The target is a DUF488 domain-containing protein from a Candidatus Bathyarchaeota archaeon.

Target sequence: MVKVYTIGYAEREISDFINILKKHNVTVLVDIRRFPKSKYPAFEKENLKSILKKNGLKYVFLGESLGGFVKGGYEKYMKTQKFRDGFKVLLDLIEKETVMLMCREKKAKYCHRRFIANLLEKLGVKVIHL

Starting minibinder sequence: GVMDEIKKAAKEGDYMRVWELALFELKERKKAGISRKEAAEILERVKKFLSPEYVRETGDEYADEILRALQ

Folding the sequences together gives this model.
């Protein structure tokens, strides 16, 4: 069964975050944040990428194509070629890797990742929100 | 107007949409010369439409990101 995990980093220490990834045998973190910055230094894009590499995990940034904060709302944006190109990259990763999608919010319902998750489920991918 | 859209999004629990609407409204107001202080004040008012749980999780990070995006 093809599956993907999703997670938000809010209220999580970086060490606990990494342990969750390892517990679920995640091999690649896919960062879908439009703004891959954080007041918590470990979750800033370049720092996070480095930390993951040191722990044997891959990092892929898809925030430019799959990120929120789009004019007209996310559902309209999902019809654009830019979204479709990024989503294709995501699908290729899910076929080859154990993928975790990441944004900030603890709960998927508060985050644009809910729309990505719904689309994945329509395509037969099992989505597990952590 | 945009305030009606913000209230609707908040009522539906679509809190990222609340910040998204605020970002694009403030981009328009920046063309009319809104100051950083005025933009920050608007974002504080927008934050009041969000649940305490969501505010606890996200803090000021989206407001800060929006202010940086207006520069």
């Amino acid at each position: 069964m093809v599956k993907v995990y999703t997670i938000g980093y809010a209220e999580r220490e970086i060490s606990d975050f990494i342990n969750i990834l390892k517990k679920h045998n995640v091999t690649v973190l896919v960062d879908i944040r439009r703004f891959p910055k954080s007041k918590y230094p470990a979750f800033e894009k370049e720092n996070l990428k480095s930390i993951l590499k040191k722990n044997g995990l891959k990092y892929v940034f898809l925030g430019e194509s799959l990120g929120g904060f789009v004019k007209g709302g996310y559902e309209k944006y999902m019809k654009t070629q830019k979204f479709r190109d990024g989503f294709k990259v995501l699908l290729d990763l899910i076929e080859k890797e154990t993928v975790m999608l990441m944004c900030r919010e603890k709960k998927a319902k508060y985050c644009h990742r809910r729309f990505i998750a719904n689309l994945l489920e329509k395509l037969g991918v099992k989505v597990i929100h952590l | 107007g945009v305030m009606d859209e913000i209230k609707k999004a908040a009522k539906e629990g679509d809190y990222m949409r609340v910040w998204e609407l605020a970002l694009f409204e403030l981009k328009e107001r920046k063309k009319a010369g809104i100051s950083r202080k005025e933009a920050a004040e608007i974002l504080e008012r927008v934050k009041k439409f969000l649940s305490p749980e969501y505010v606890r999780e996200t803090g000021d990070e989206y407001a800060d990101e929006i202010l940086r995006a207006l520069q």

All structures and changes in binding described here are predictions, not measurements.

## Variant 1: E61R

E61R, in binder helix 5, is expected to make a far weaker binder. The glutamate forms a salt bridge with target R104 and hydrogen bonds with target Y9 and S38. Arginine loses these and places its positive charge near R104, which probably repels it. Binder M16 and E20 also lose contacts.

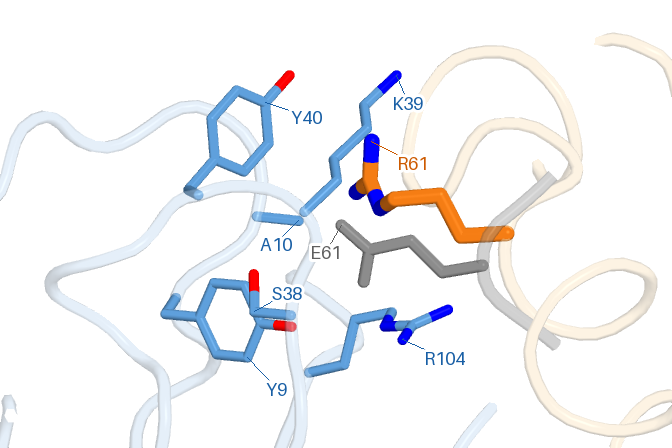
E61R, with the old side chain in gray, the new one in orange, and target residues including Y9, S38 and R104 in blue. Here and below, any dashes link polar atoms that lie close in one sampled model; the text follows the consensus of the predictions, so the two can differ.

## Variant 2: T58E

With T58E in helix 4, predicted affinity is far lower. Threonine rests against target R104. Although glutamate could in principle pair with that arginine, it cannot be placed reliably in the model, leaving the cause uncertain.

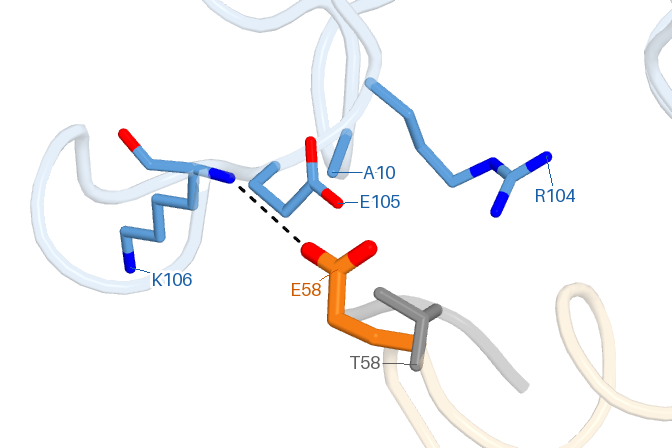
T58E beside target R104, E105 and K106.

## Variant 3: R68Q

The helix 5 substitution R68Q ranks about level with the parent sequence. Both side chains only graze target K37, which suggests that the charge here matters little.

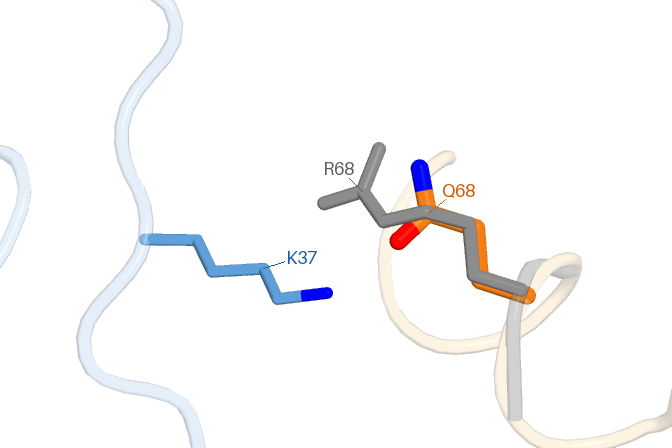
R68Q with target K37.

## Variant 4: T58K

T58K ranks far lower. Like glutamate, lysine has no dependable modelled position to compare with threonine's packing against target R104. Since both charges fare badly, this helix 4 site may need a compact, neutral side chain.

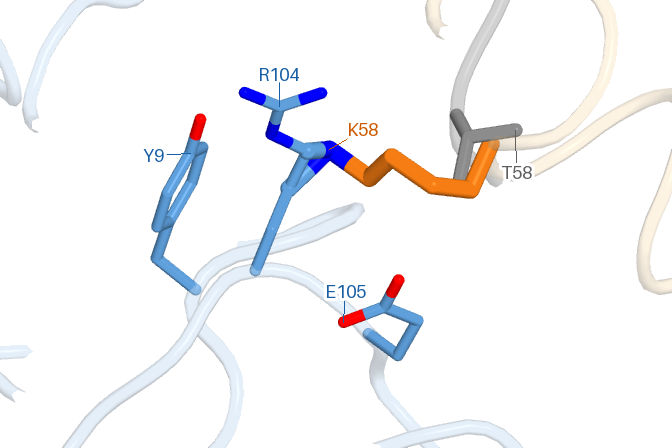
T58K near target Y9, R104 and E105.

## Variant 5: M16Y

Predicted affinity is lower for M16Y, in helix 2. Methionine lies against target F69, C111 and H112, and tyrosine additionally reaches G68 and E105. However, binder E20 loses its packing with target V70, as does binder E65 with target F35. The rigid ring may shift the binder where flexible methionine fits easily.

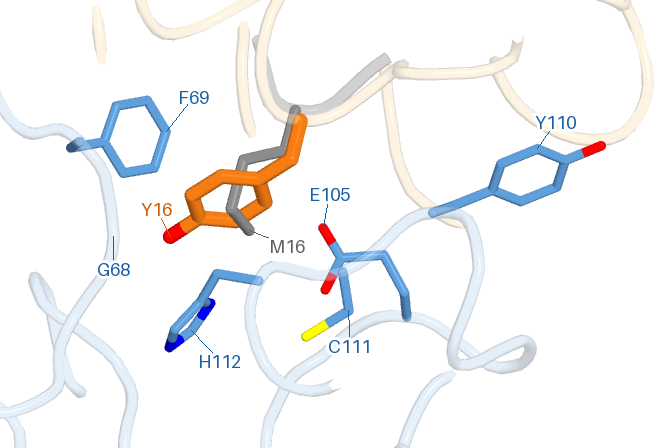
M16Y among target G68, F69, E105, C111 and H112.

## Variant 6: R17Q

R17Q, also in helix 2, is expected to give a weaker binder. Arginine only brushes target V70, G72 and G73, and glutamine makes no persistent contact. The effect may be indirect, since neighboring binder M16 loses contact with target C111 and H112.

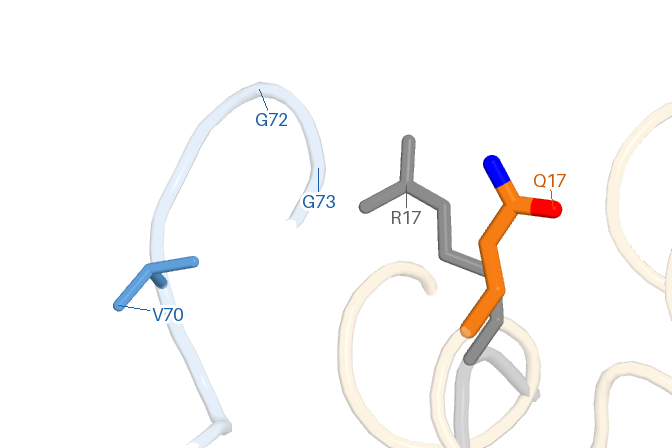
R17Q beside target V70, G72 and G73.

## Variant 7: E53D

E53D, in helix 4, leaves predicted affinity essentially unchanged. The shorter aspartate gives up a salt bridge to target K107 and a hydrogen bond to target Y110, while binder M16, E20 and E61 also shed contacts. The glutamate's bonds thus appear dispensable, perhaps because water competes for them.

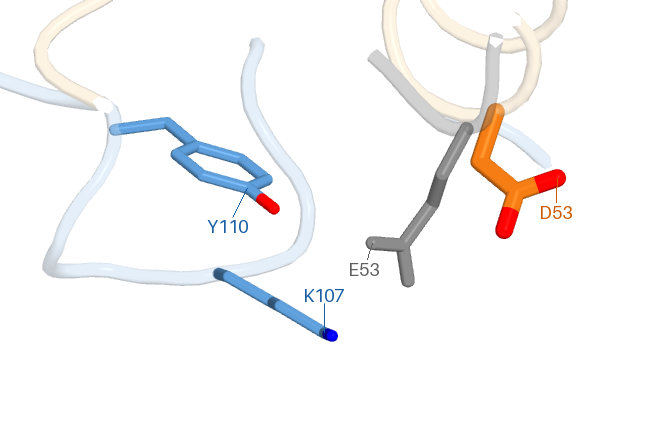
E53D with target K107 and Y110.

## Variant 8: D14W

D14W, in the loop before helix 2, ranks higher and becomes the parent sequence. Aspartate's salt bridge to target R114 gives way to tryptophan packing against target Y74, C111, R114 and F115. Covering this largely nonpolar patch probably helps. Binder E12 takes over the R114 salt bridge, and binder Y15 gains a backbone hydrogen bond with target Y110, although binder E20, L23 and E53 lose contacts.

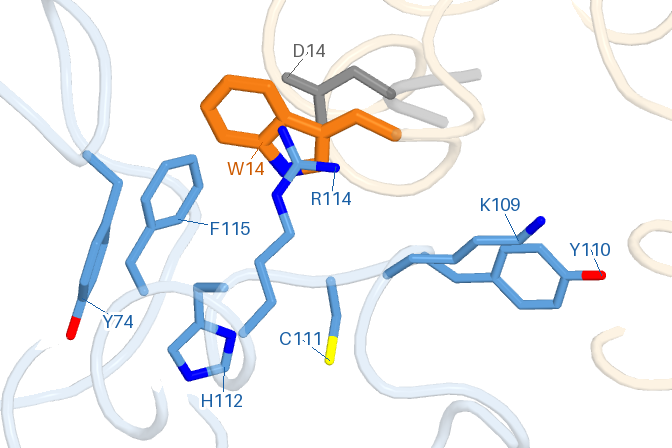
D14W among target Y74, C111, R114 and F115.

## Variant 9: E57Q

The helix 4 variant E57Q ranks about the same as its parent and is not retained. Both residues contact target A10 and E11 and hydrogen-bond to the target K106 backbone. Glutamine removes a like-charge pairing with E11 and leans on target K106 instead of Y110. Length and hydrogen bonding seem to matter more here than charge.

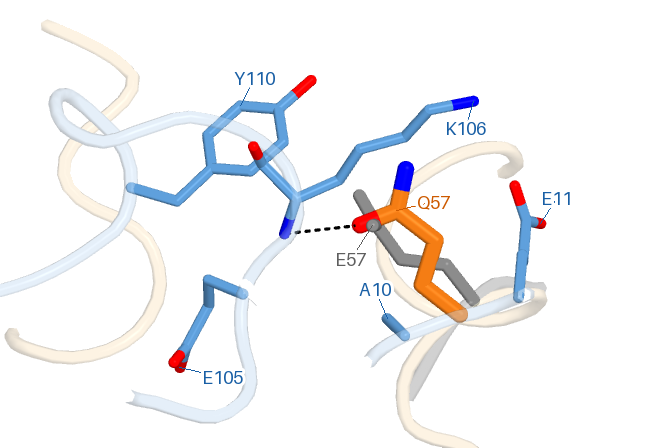
E57Q near target A10, E11, K106 and Y110.

## Variant 10: W14Y

The loop variant W14Y is expected to be a stronger binder and is carried forward. Tyrosine keeps the contacts with target C111, R114 and F115 but not Y74. Binder L23 returns to target F69, while binder E12 loses its salt bridge and binder M16 leaves target E105. The smaller ring may cover the patch while letting helix 2 sit better.

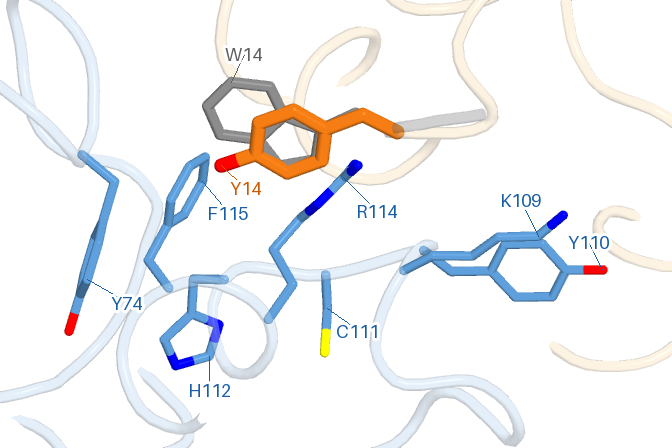
W14Y with target Y74, C111, R114 and F115.

## Variant 11: E61W

E61W, in helix 5, lowers predicted affinity. Tryptophan lies against target K37, S38 and R104 but lacks glutamate's salt bridge to R104 and hydrogen bond to the target K39 backbone. Binder Y62 also loses a hydrogen bond to R104, and binder L23 leaves target F69. Aromatic bulk appears a poor replacement at this polar site.

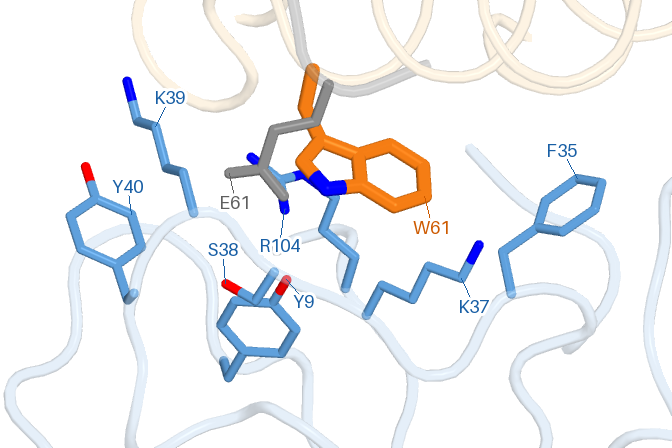
E61W among target K37, S38, K39 and R104.

## Variant 12: E65D

Predicted affinity is higher with E65D, in helix 5, and the substitution joins the parent sequence. Glutamate contacts target F35 and K37, whereas aspartate keeps F35 and forms a salt bridge with target R104. Binder E61 gains a hydrogen bond to target S38 and binder A69 reaches F35, although binder T58 and Y62 lose interactions with R104. The shorter side chain probably positions the same charge better.

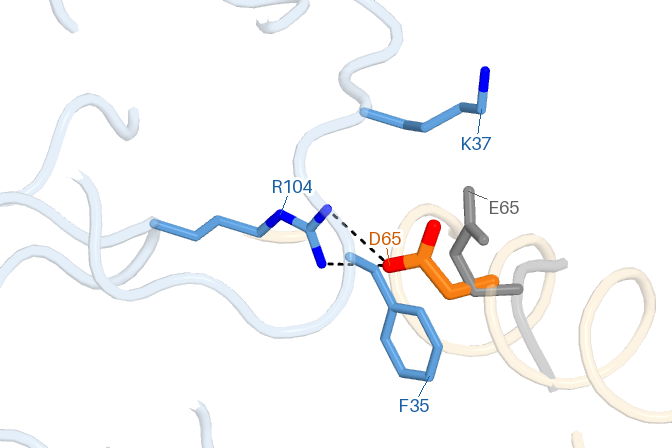
E65D beside target F35, K37 and R104.

## Variant 13: E57N

E57N, in helix 4, ranks lower. Asparagine hydrogen-bonds to target E11 but loses glutamate's contacts with target A10, K106 and Y110, including the K106 backbone hydrogen bond. Nearby contacts rearrange, with binder R56 losing a salt bridge to target E11 and binder Y54 leaving Y110. Given that glutamine is tolerated, asparagine is probably too short.

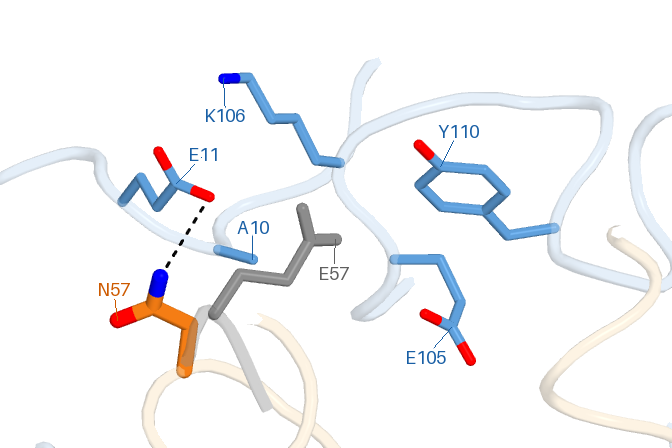
E57N with target A10, E11, K106 and Y110.

## Variant 14: E57F

Predicted affinity is far lower for E57F. Of glutamate's partners, phenylalanine keeps only target E11, and binder Y54 and R56 suffer the same losses as with asparagine. The ring cannot hydrogen-bond to the target K106 backbone or to E11, which may explain the larger penalty.

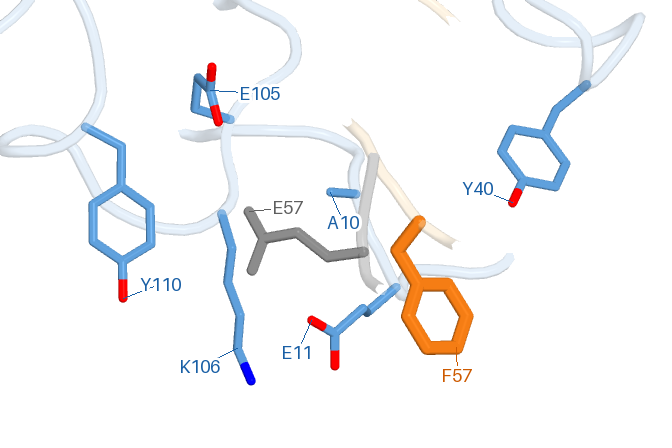
E57F near target E11, Y40, K106 and Y110.

## Variant 15: E61M

The helix 5 variant E61M is expected to be a weaker binder. Methionine touches target S38, K39, Y40 and R104, but forfeits the R104 salt bridge and the hydrogen bonds to target Y9, S38 and the K39 backbone. Together with arginine and tryptophan, it points to a need for the carboxylate.

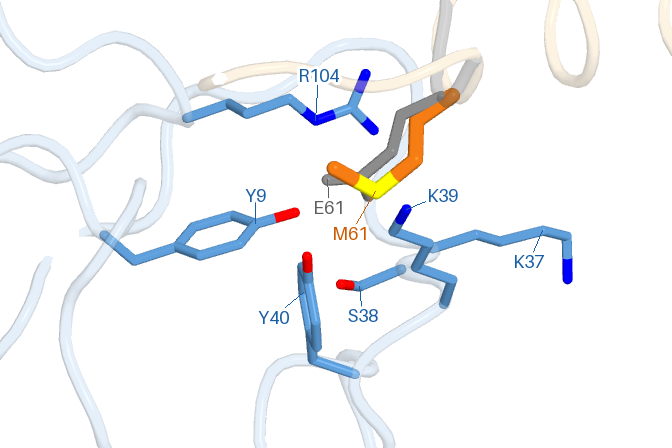
E61M among target Y9, S38, K39, Y40 and R104.

## Variant 16: D65V

D65V, in helix 5, ranks lower than the parent sequence. Valine still meets target F35 but cannot form the salt bridge with target R104. Binder A69 also leaves F35, and binder E61 loses its hydrogen bond to the target K39 backbone. Aspartate's advantage therefore seems to involve charge as well as small size.

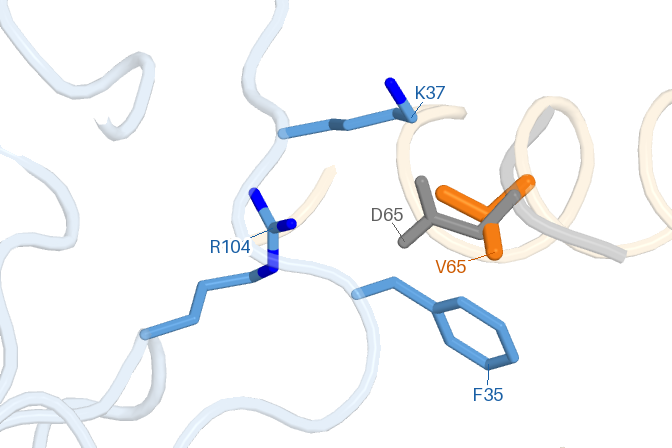
D65V with target F35, K37 and R104.

## Final design and target preferences

The best design is variant 12, which carries D14Y and E65D and ranks far higher than the starting sequence.

Final sequence: GVMDEIKKAAKEGYYMRVWELALFELKERKKAGISRKEAAEILERVKKFLSPEYVRETGDEYADDILRALQ

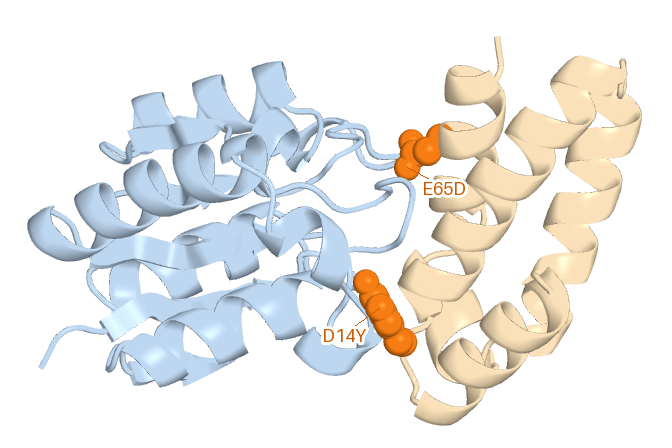
The final complex, with the target in pale blue, the binder in pale orange, and the D14Y and E65D side chains as orange spheres.

The predictions favor acidic binder residues around target R104: glutamate at 61, which also hydrogen-bonds to target Y9, S38 and K39, and aspartate at 65. At binder position 14 they favor an aromatic ring, tyrosine over tryptophan, against target C111, R114 and F115. Position 57 suits glutamate or glutamine, both of which reach the target K106 backbone.

The rest of the confidently modelled interface includes binder M16, W19, E20, L23, F24 and Y62 around target F69, binder Y15 against target Y110, and hydrogen bonds from binder Y54 and Y62 to target E105. Of these, only M16 is tested by substitution.

The predictions disfavor long charged residues at binder position 58, tyrosine at 16, glutamine at 17, asparagine or phenylalanine at 57, and removal of the acid at 61 or 65. They tolerate E53D and R68Q.